Mutating a nanobody against a GrpE protein homolog

The target is a GrpE protein homolog from Dothideomycetes: MTDKILMATLKKHGLERFDPSPELERFDPNVHEAVFQTPMPDKEDGVCFFTQQKGFLLNGRVLRAAKVGVVKNS

The starting nanobody, numbered sequentially along its chain, is: EVQLQESGGGLVQAGGSLRLSCAASGSIDGIDIGGWYRQAPGKQREVVAVINDDGDTKYVDSVKGRFTISRDNAKNTVYLQMNSLKPEDTAVYYCNVTIDLGGWQEEWGKGTLVTVSS

The two are predicted to dock like this:
Amino acid sequence: MTDKILMATLKKHGLERFDPSPELERFDPNVHEAVFQTPMPDKEDGVCFFTQQKGFLLNGRVLRAAKVGVVKNS
Amino acid sequence: EVQLQESGGGLVQAGGSLRLSCAASGSIDGIDIGGWYRQAPGKQREVVAVINDDGDTKYVDSVKGRFTISRDNAKNTVYLQMNSLKPEDTAVYYCNVTIDLGGWQEEWGKGTLVTVSS
């Protein structure tokens, strides 16, 4: 069974996978877990610039936080 | 216990290429995040490139198109191919790995000097 088939089945039951880094979403501890932080002067402080592990929502509630790298420009 | 062995640094003329290697050994099941960072004299350490265990990558804008991060999971090794080197790339380059050992653990290499002459 491919990952694509499994995810389509789980989506029918309200499970959604999300990835905050392509859109540089602002870090939110309710939905993200910071795995590491680093300065990136060309990016806004506090955005998710890299995803180690995508998150999951179940019917709109966070089932698993996305594990991310976060910009920290102190 | 995890140990990182960096190699590949040196002196190179502008426009040249170098390949950095970072081999991780010790008590690991694999690298979750591999990365290369650099620190020029008088500056903060900055991220150059990172790669996750799915092969997704991210680069600092100043190296896009010139540097390529890669990994060999069988050897627990992370690489940085640096092409079209500029004097501004002169820095100590550090390997960094993040590993899930029941909690996120970060290990740093000792650094390898890259000097790009004009």
């Amino acid at each position: 069974m491919t990952d694509k088939i499994l995810m389509a089945t789980l989506k029918k039951h309200g499970l959604e996978r999300f990835d905050p880094s392509p859109e540089l979403e602002r870090f939110d501890p309710n939905v993200h877990e910071a795995v590491f932080q680093t300065p990136m002067p060309d990016k806004e402080d506090g955005v998710c610039f890299f995803t180690q592990q995508k998150g999951f929502l179940l019917n709109g509630r966070v089932l698993r936080a996305a594990k991310v790298g976060v910009v920290k420009n102190s | 216990e995890v140990q990182l062995q960096e190699s590949g640094g040196g002196l190179v003329q502008a426009g040249g290429s170098l390949r950095l290697s970072c081999a991780a050994s010790g008590s690991i099941d694999g690298i979750d995040i591999g990365g290369w960072y650099r620190q020029a004299p008088g500056k903060q350490r900055e991220v150059v490139a990172v790669i996750n265990d799915d092969g997704d990558t991210k680069y600092v804008d100043s190296v896009k198109g010139r540097f390529t991060i890669s990994r060999d999971n069988a050897k627990n090794t992370v690489y940085l191919q640096m092409n079209s080197l500029k004097p501004e790339d002169t820095a100590v380059y550090y390997c960094n790995v993040t590993i899930d050992l029941g909690g996120w653990q970060e290990e740093w290499g000792k650094g390898t000097l890259v000097t790009v002459s004009s």

All structures and binding effects described here are computed, and none has been measured.

Trial 1 makes D56G and T57L in the binder's CDR2, and the pair is predicted to diminish binding. Both original residues only graze the target's F50, and the variant cannot be placed reliably, so contacts do not explain the loss. The starting design remains the template, the sequence on which new mutations are made.

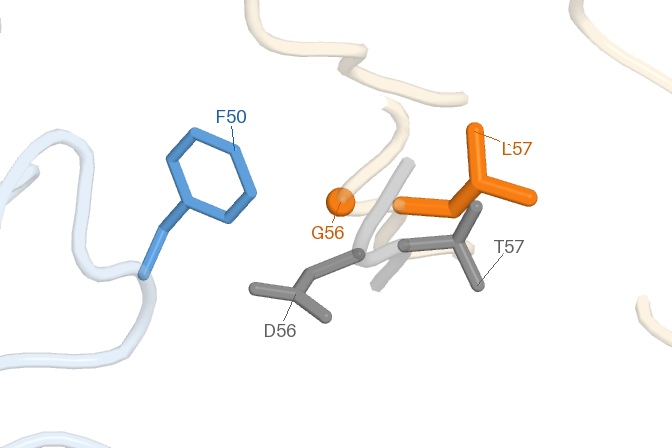
D56G and T57L near target F50, with old side chains in gray, new ones in orange and target residues in blue. Dashes in these pictures mark polar contacts in a single prediction; the text goes by what most predictions agree on, which may be fewer bonds.

Trial 2 tries D56Y alone, giving what is expected to be a weaker binder. The aspartate has little contact with target F50, and the tyrosine's placement is uncertain. D56 may matter more to the shape of CDR2 than to the interface itself.

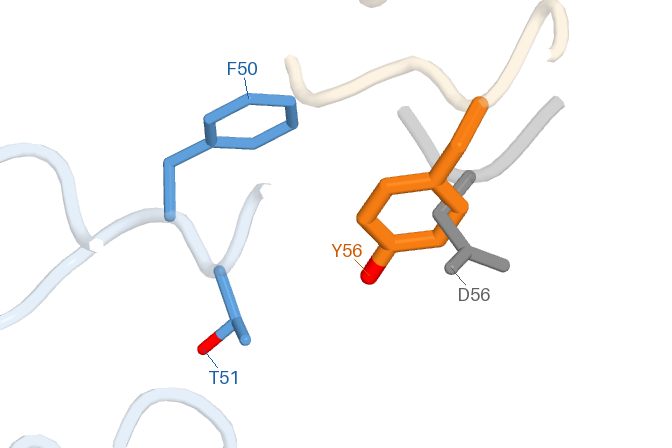
D56Y beside target F50 and T51.

In trial 3, V50Y in CDR2 is predicted to diminish binding. The valine rests against target F50, whereas the tyrosine variant has no dependable bound structure. A large ring probably needs more room than this site offers.

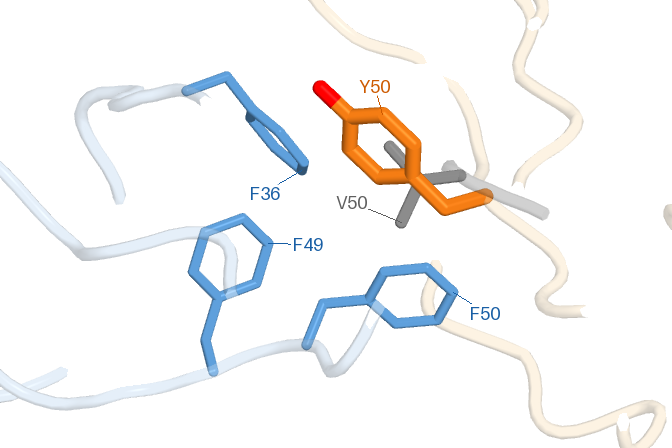
V50Y with target F36, F49 and F50.

Trial 4 combines K58P in CDR2 with I99V and W104Y in CDR3, and the result is expected to be a weaker binder. In the template, K58 lies against target F50, I99 has no consistent contact, and W104 hydrogen-bonds to target E33 while packing against target V35 and K67. The new contacts are unresolved. Proline could distort the backbone, or tyrosine could fall short of tryptophan's reach.

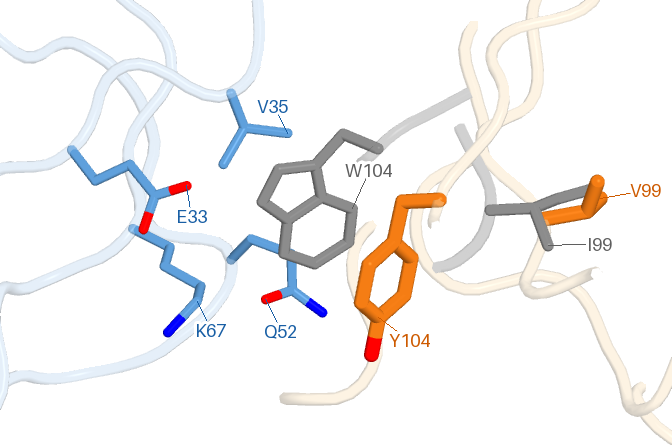
W104Y and I99V, overlaid on the template's pose, with target E33, V35, Q52 and K67.

Trial 5 introduces T98V in CDR3, which is predicted to boost binding. Threonine only brushes target V35, but valine packs against both V35 and F36 on that target strand. The two side chains are similar in shape, so the gain likely comes from presenting a methyl group instead of a hydroxyl to a hydrophobic patch. V98 joins the template.

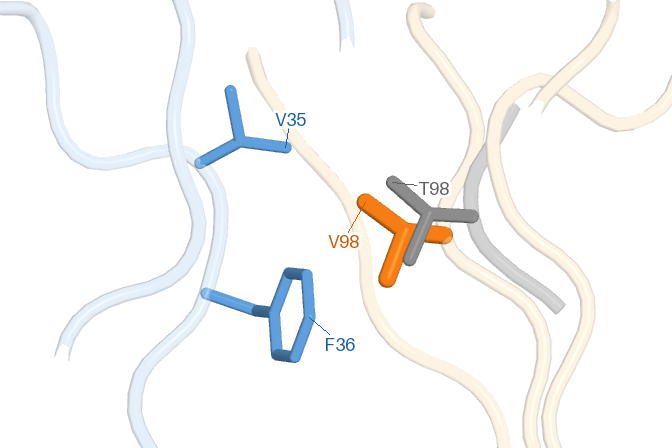
T98V next to target V35 and F36.

Trial 6 brings together N52I, V98L and W104L, and this variant is expected to be a much weaker binder. Beforehand, N52 in CDR2 contacts target F50 and hydrogen-bonds to the backbone of target T51, while V98 and W104 cover the patch around target V35. No trustworthy complex emerges afterward. Aliphatic side chains cannot replace the hydrogen-bonding groups of asparagine or tryptophan, which may contribute, though no single mutation can be blamed.

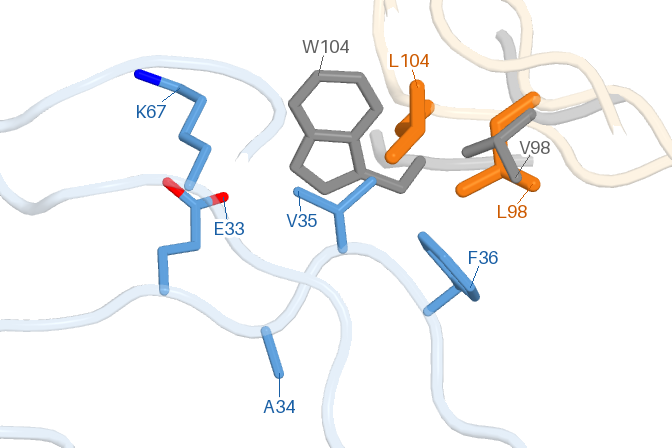
W104L and V98L, set on the template's pose, with target E33, V35, F36 and K67.

In trial 7, I33L in CDR1 and W104F in CDR3 are predicted to diminish binding sharply. The template's I33 sits against target V35, F36 and Q52, but how the variant would dock is unclear. Leucine branches at a different carbon and may fit poorly, while phenylalanine lacks the ring NH that tryptophan can offer target E33.

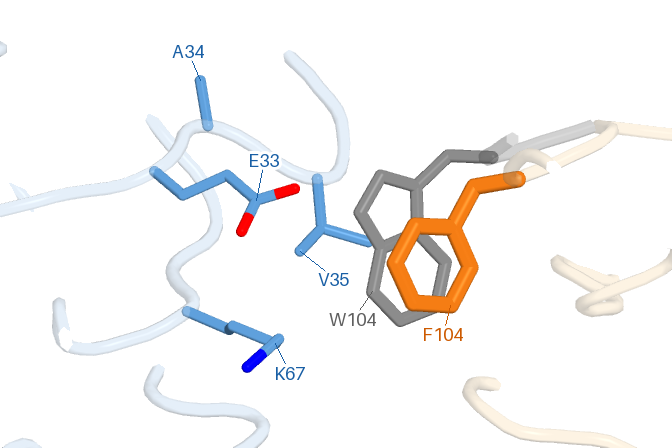
W104F, superimposed on the template's pose, near target E33, V35 and K67.

Trial 8 makes N52E, T57E and V98I, yielding what is expected to be a far weaker binder. The original residues meet target F50, T51, V35 and F36, and their replacements cannot be located with confidence. Two new negative charges near the ring of target F50 could be costly, as could extra bulk at binder position 98.

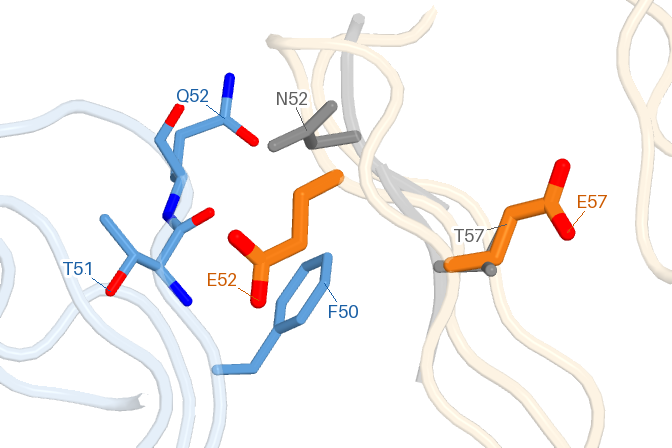
N52E and T57E, laid over the template's pose, with target F50, T51 and Q52.

Trial 9 combines I33V, V50P and E106Q, one in each CDR, and together they are predicted to boost binding. The smaller V33 keeps contact with target F36 and Q52 and trades target V35 for F50. P50 lies against target F50, as valine did. Q106 reaches target F36, where glutamate had no lasting contact, and binder N52 gains a hydrogen bond to the backbone of target Q52. Compact side chains and a neutral amide may let the binder settle closer around the two aromatic rings, although their separate contributions are unknown. All three mutations enter the template.

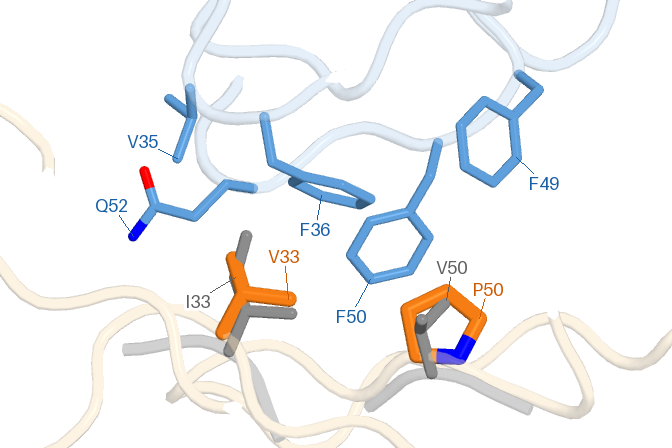
I33V and V50P among target V35, F36, F50 and Q52.

In trial 10, D32Y in CDR1 is predicted to diminish binding greatly. Aspartate scarcely reaches target Q52, whereas tyrosine packs against it, and binder D53 gains a hydrogen bond to the same glutamine. These added contacts do not explain the outcome, and the template keeps D32.

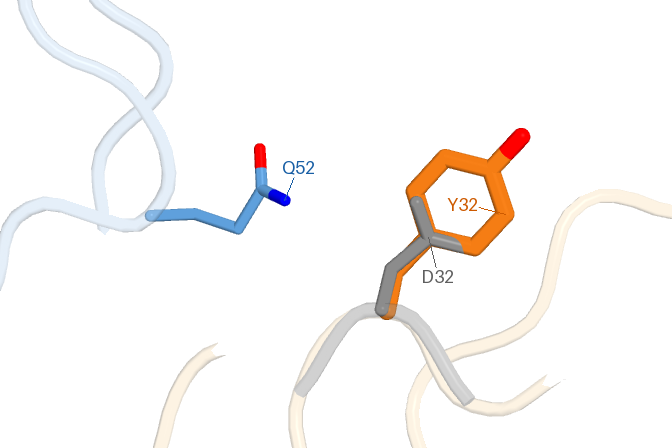
D32Y alongside target Q52.

Trial 11 pairs V33P with P50T, and the variant is expected to be a much weaker binder. Both template residues press against target F50, with V33 also meeting target F36 and Q52. The variant's binding mode is undetermined. Moving a proline from one position to another may reshape the backbone, and threonine brings a hydroxyl to a nonpolar contact.

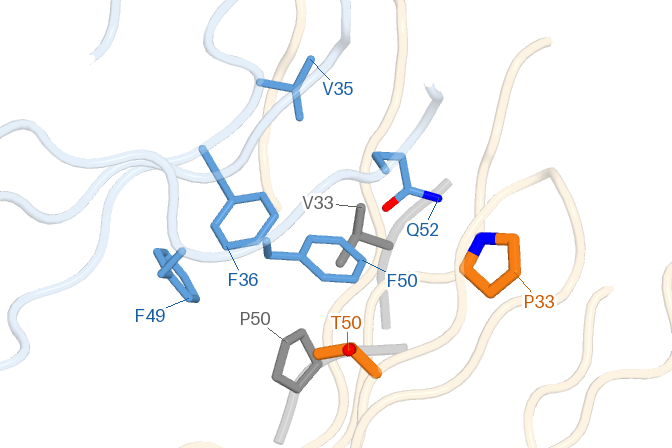
V33P and P50T with target V35, F36, F50 and Q52.

Trial 12 tests T57N, which is predicted to leave binding about the same. Either side chain only skims target F50, consistent with a peripheral position that accepts another small polar residue. Binder K58 loses its packing against target F50 at no evident net cost. The template retains T57.

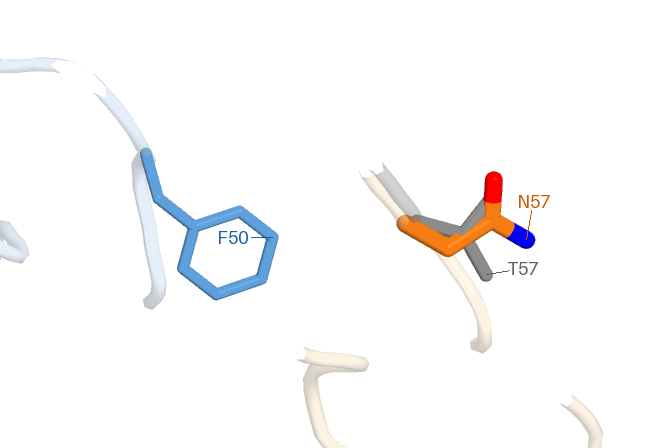
T57N near target F50.

With D32E and P50T, the trial 13 variant is expected to be a far weaker binder. D32 makes only glancing contact with target Q52, while P50 sits against target F50, and neither replacement can be positioned reliably. Sharing P50T with trial 11 casts suspicion on that mutation, but neither trial isolates it.

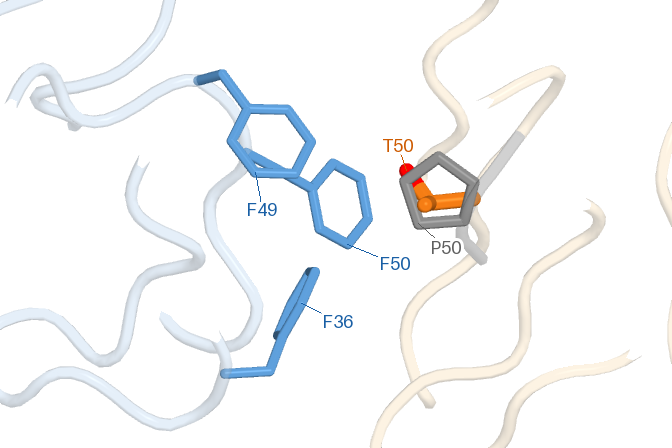
P50T beside target F36, F49 and F50.

Trial 14 alters CDR2 with P50S, D53G and T57I, which are predicted to diminish binding substantially. In the template, P50 meets the ring of target F50, while D53 and T57 lightly touch target Q52 and F50, respectively. The new interface is uncertain. A polar residue again replaces P50, a plausible cause, though glycine might also loosen the loop.

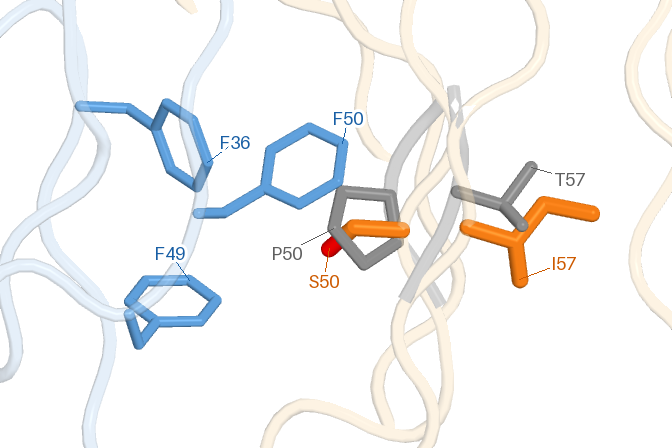
P50S and T57I with target F36, F49 and F50.

Trial 15 makes G30R and D32Y in CDR1, producing what is expected to be a stronger binder. As in trial 10, Y32 turns a marginal contact with target Q52 into packing, and binder D53 hydrogen-bonds to that glutamine. The two variants differ only by G30R, so this mutation accounts for the reversal when Y32 is present. Yet glycine has no stable contact and arginine merely grazes target Q52. An effect on loop shape or charge is possible, but the contacts do not establish one. Both mutations pass into the template.

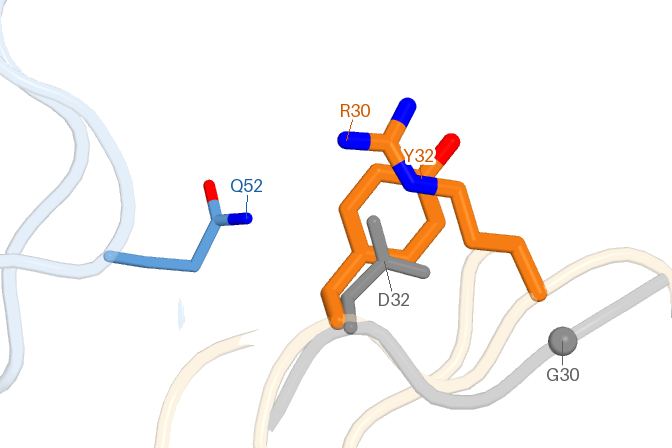
D32Y and G30R near target Q52.

In trial 16, Y32V and V33L are predicted to diminish binding severely. Both template residues lie against target Q52, and V33 also meets target F36 and F50. No convincing bound arrangement is found for the variant. Valine offers less surface than tyrosine, and leucine, also present at binder position 33 in trial 7, may have an unsuitable shape.

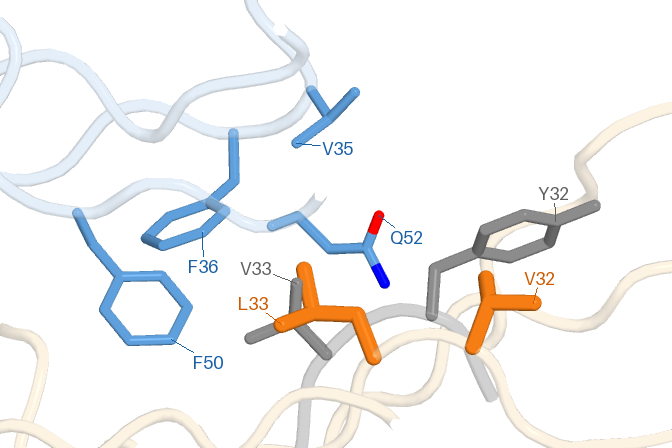
V33L and Y32V among target V35, F36, F50 and Q52.

The best design comes from trial 15 and carries G30R, D32Y, I33V, V50P, T98V and E106Q. Its interface is modelled with confidence, and it is expected to be a much stronger binder than the starting nanobody.

Its sequence is: EVQLQESGGGLVQAGGSLRLSCAASGSIDRIYVGGWYRQAPGKQREVVAPINDDGDTKYVDSVKGRFTISRDNAKNTVYLQMNSLKPEDTAVYYCNVVIDLGGWQQEWGKGTLVTVSS

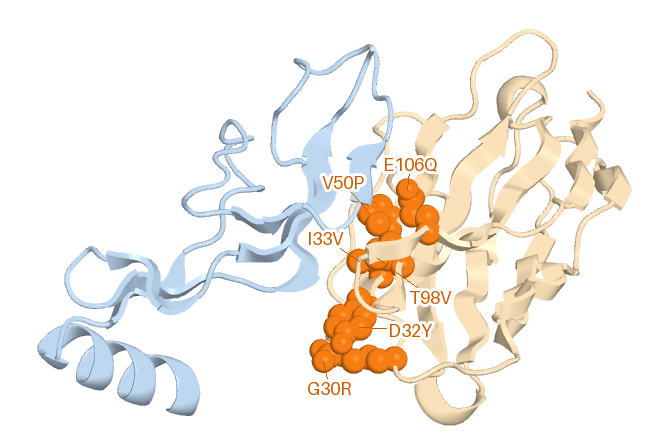
The whole final complex, with the target in pale blue, the binder in pale orange and side chains that differ from the start as orange spheres.

For this target, the predictions favor compact, nonpolar side chains against the strand residues V35, F36 and F50. The binder supplies them with V33, P50 and V98, while its neutral Q106 adds packing against target F36 and its framework V47 covers target T38 and M40.

Around that core, the favored design uses aromatic packing and hydrogen bonds. Binder W104 bonds to target E33 and lies against target V35 and K67. Binder N52 bonds to the target backbone at T51 and Q52, and binder K58 does so at F49. Target Q52 is also engaged by the binder's D53 and Y32, with the tyrosine favored only alongside R30. Binder D61 remains near the like-charged target D42, a possible repulsion that no trial examines.

The predictions argue against tyrosine at binder positions 50 and 56. Less certainly, because the mutations come in combinations, they also disfavor small polar residues at binder position 50, leucine or proline at 33, side chains larger than valine at 98, and replacing N52 or W104.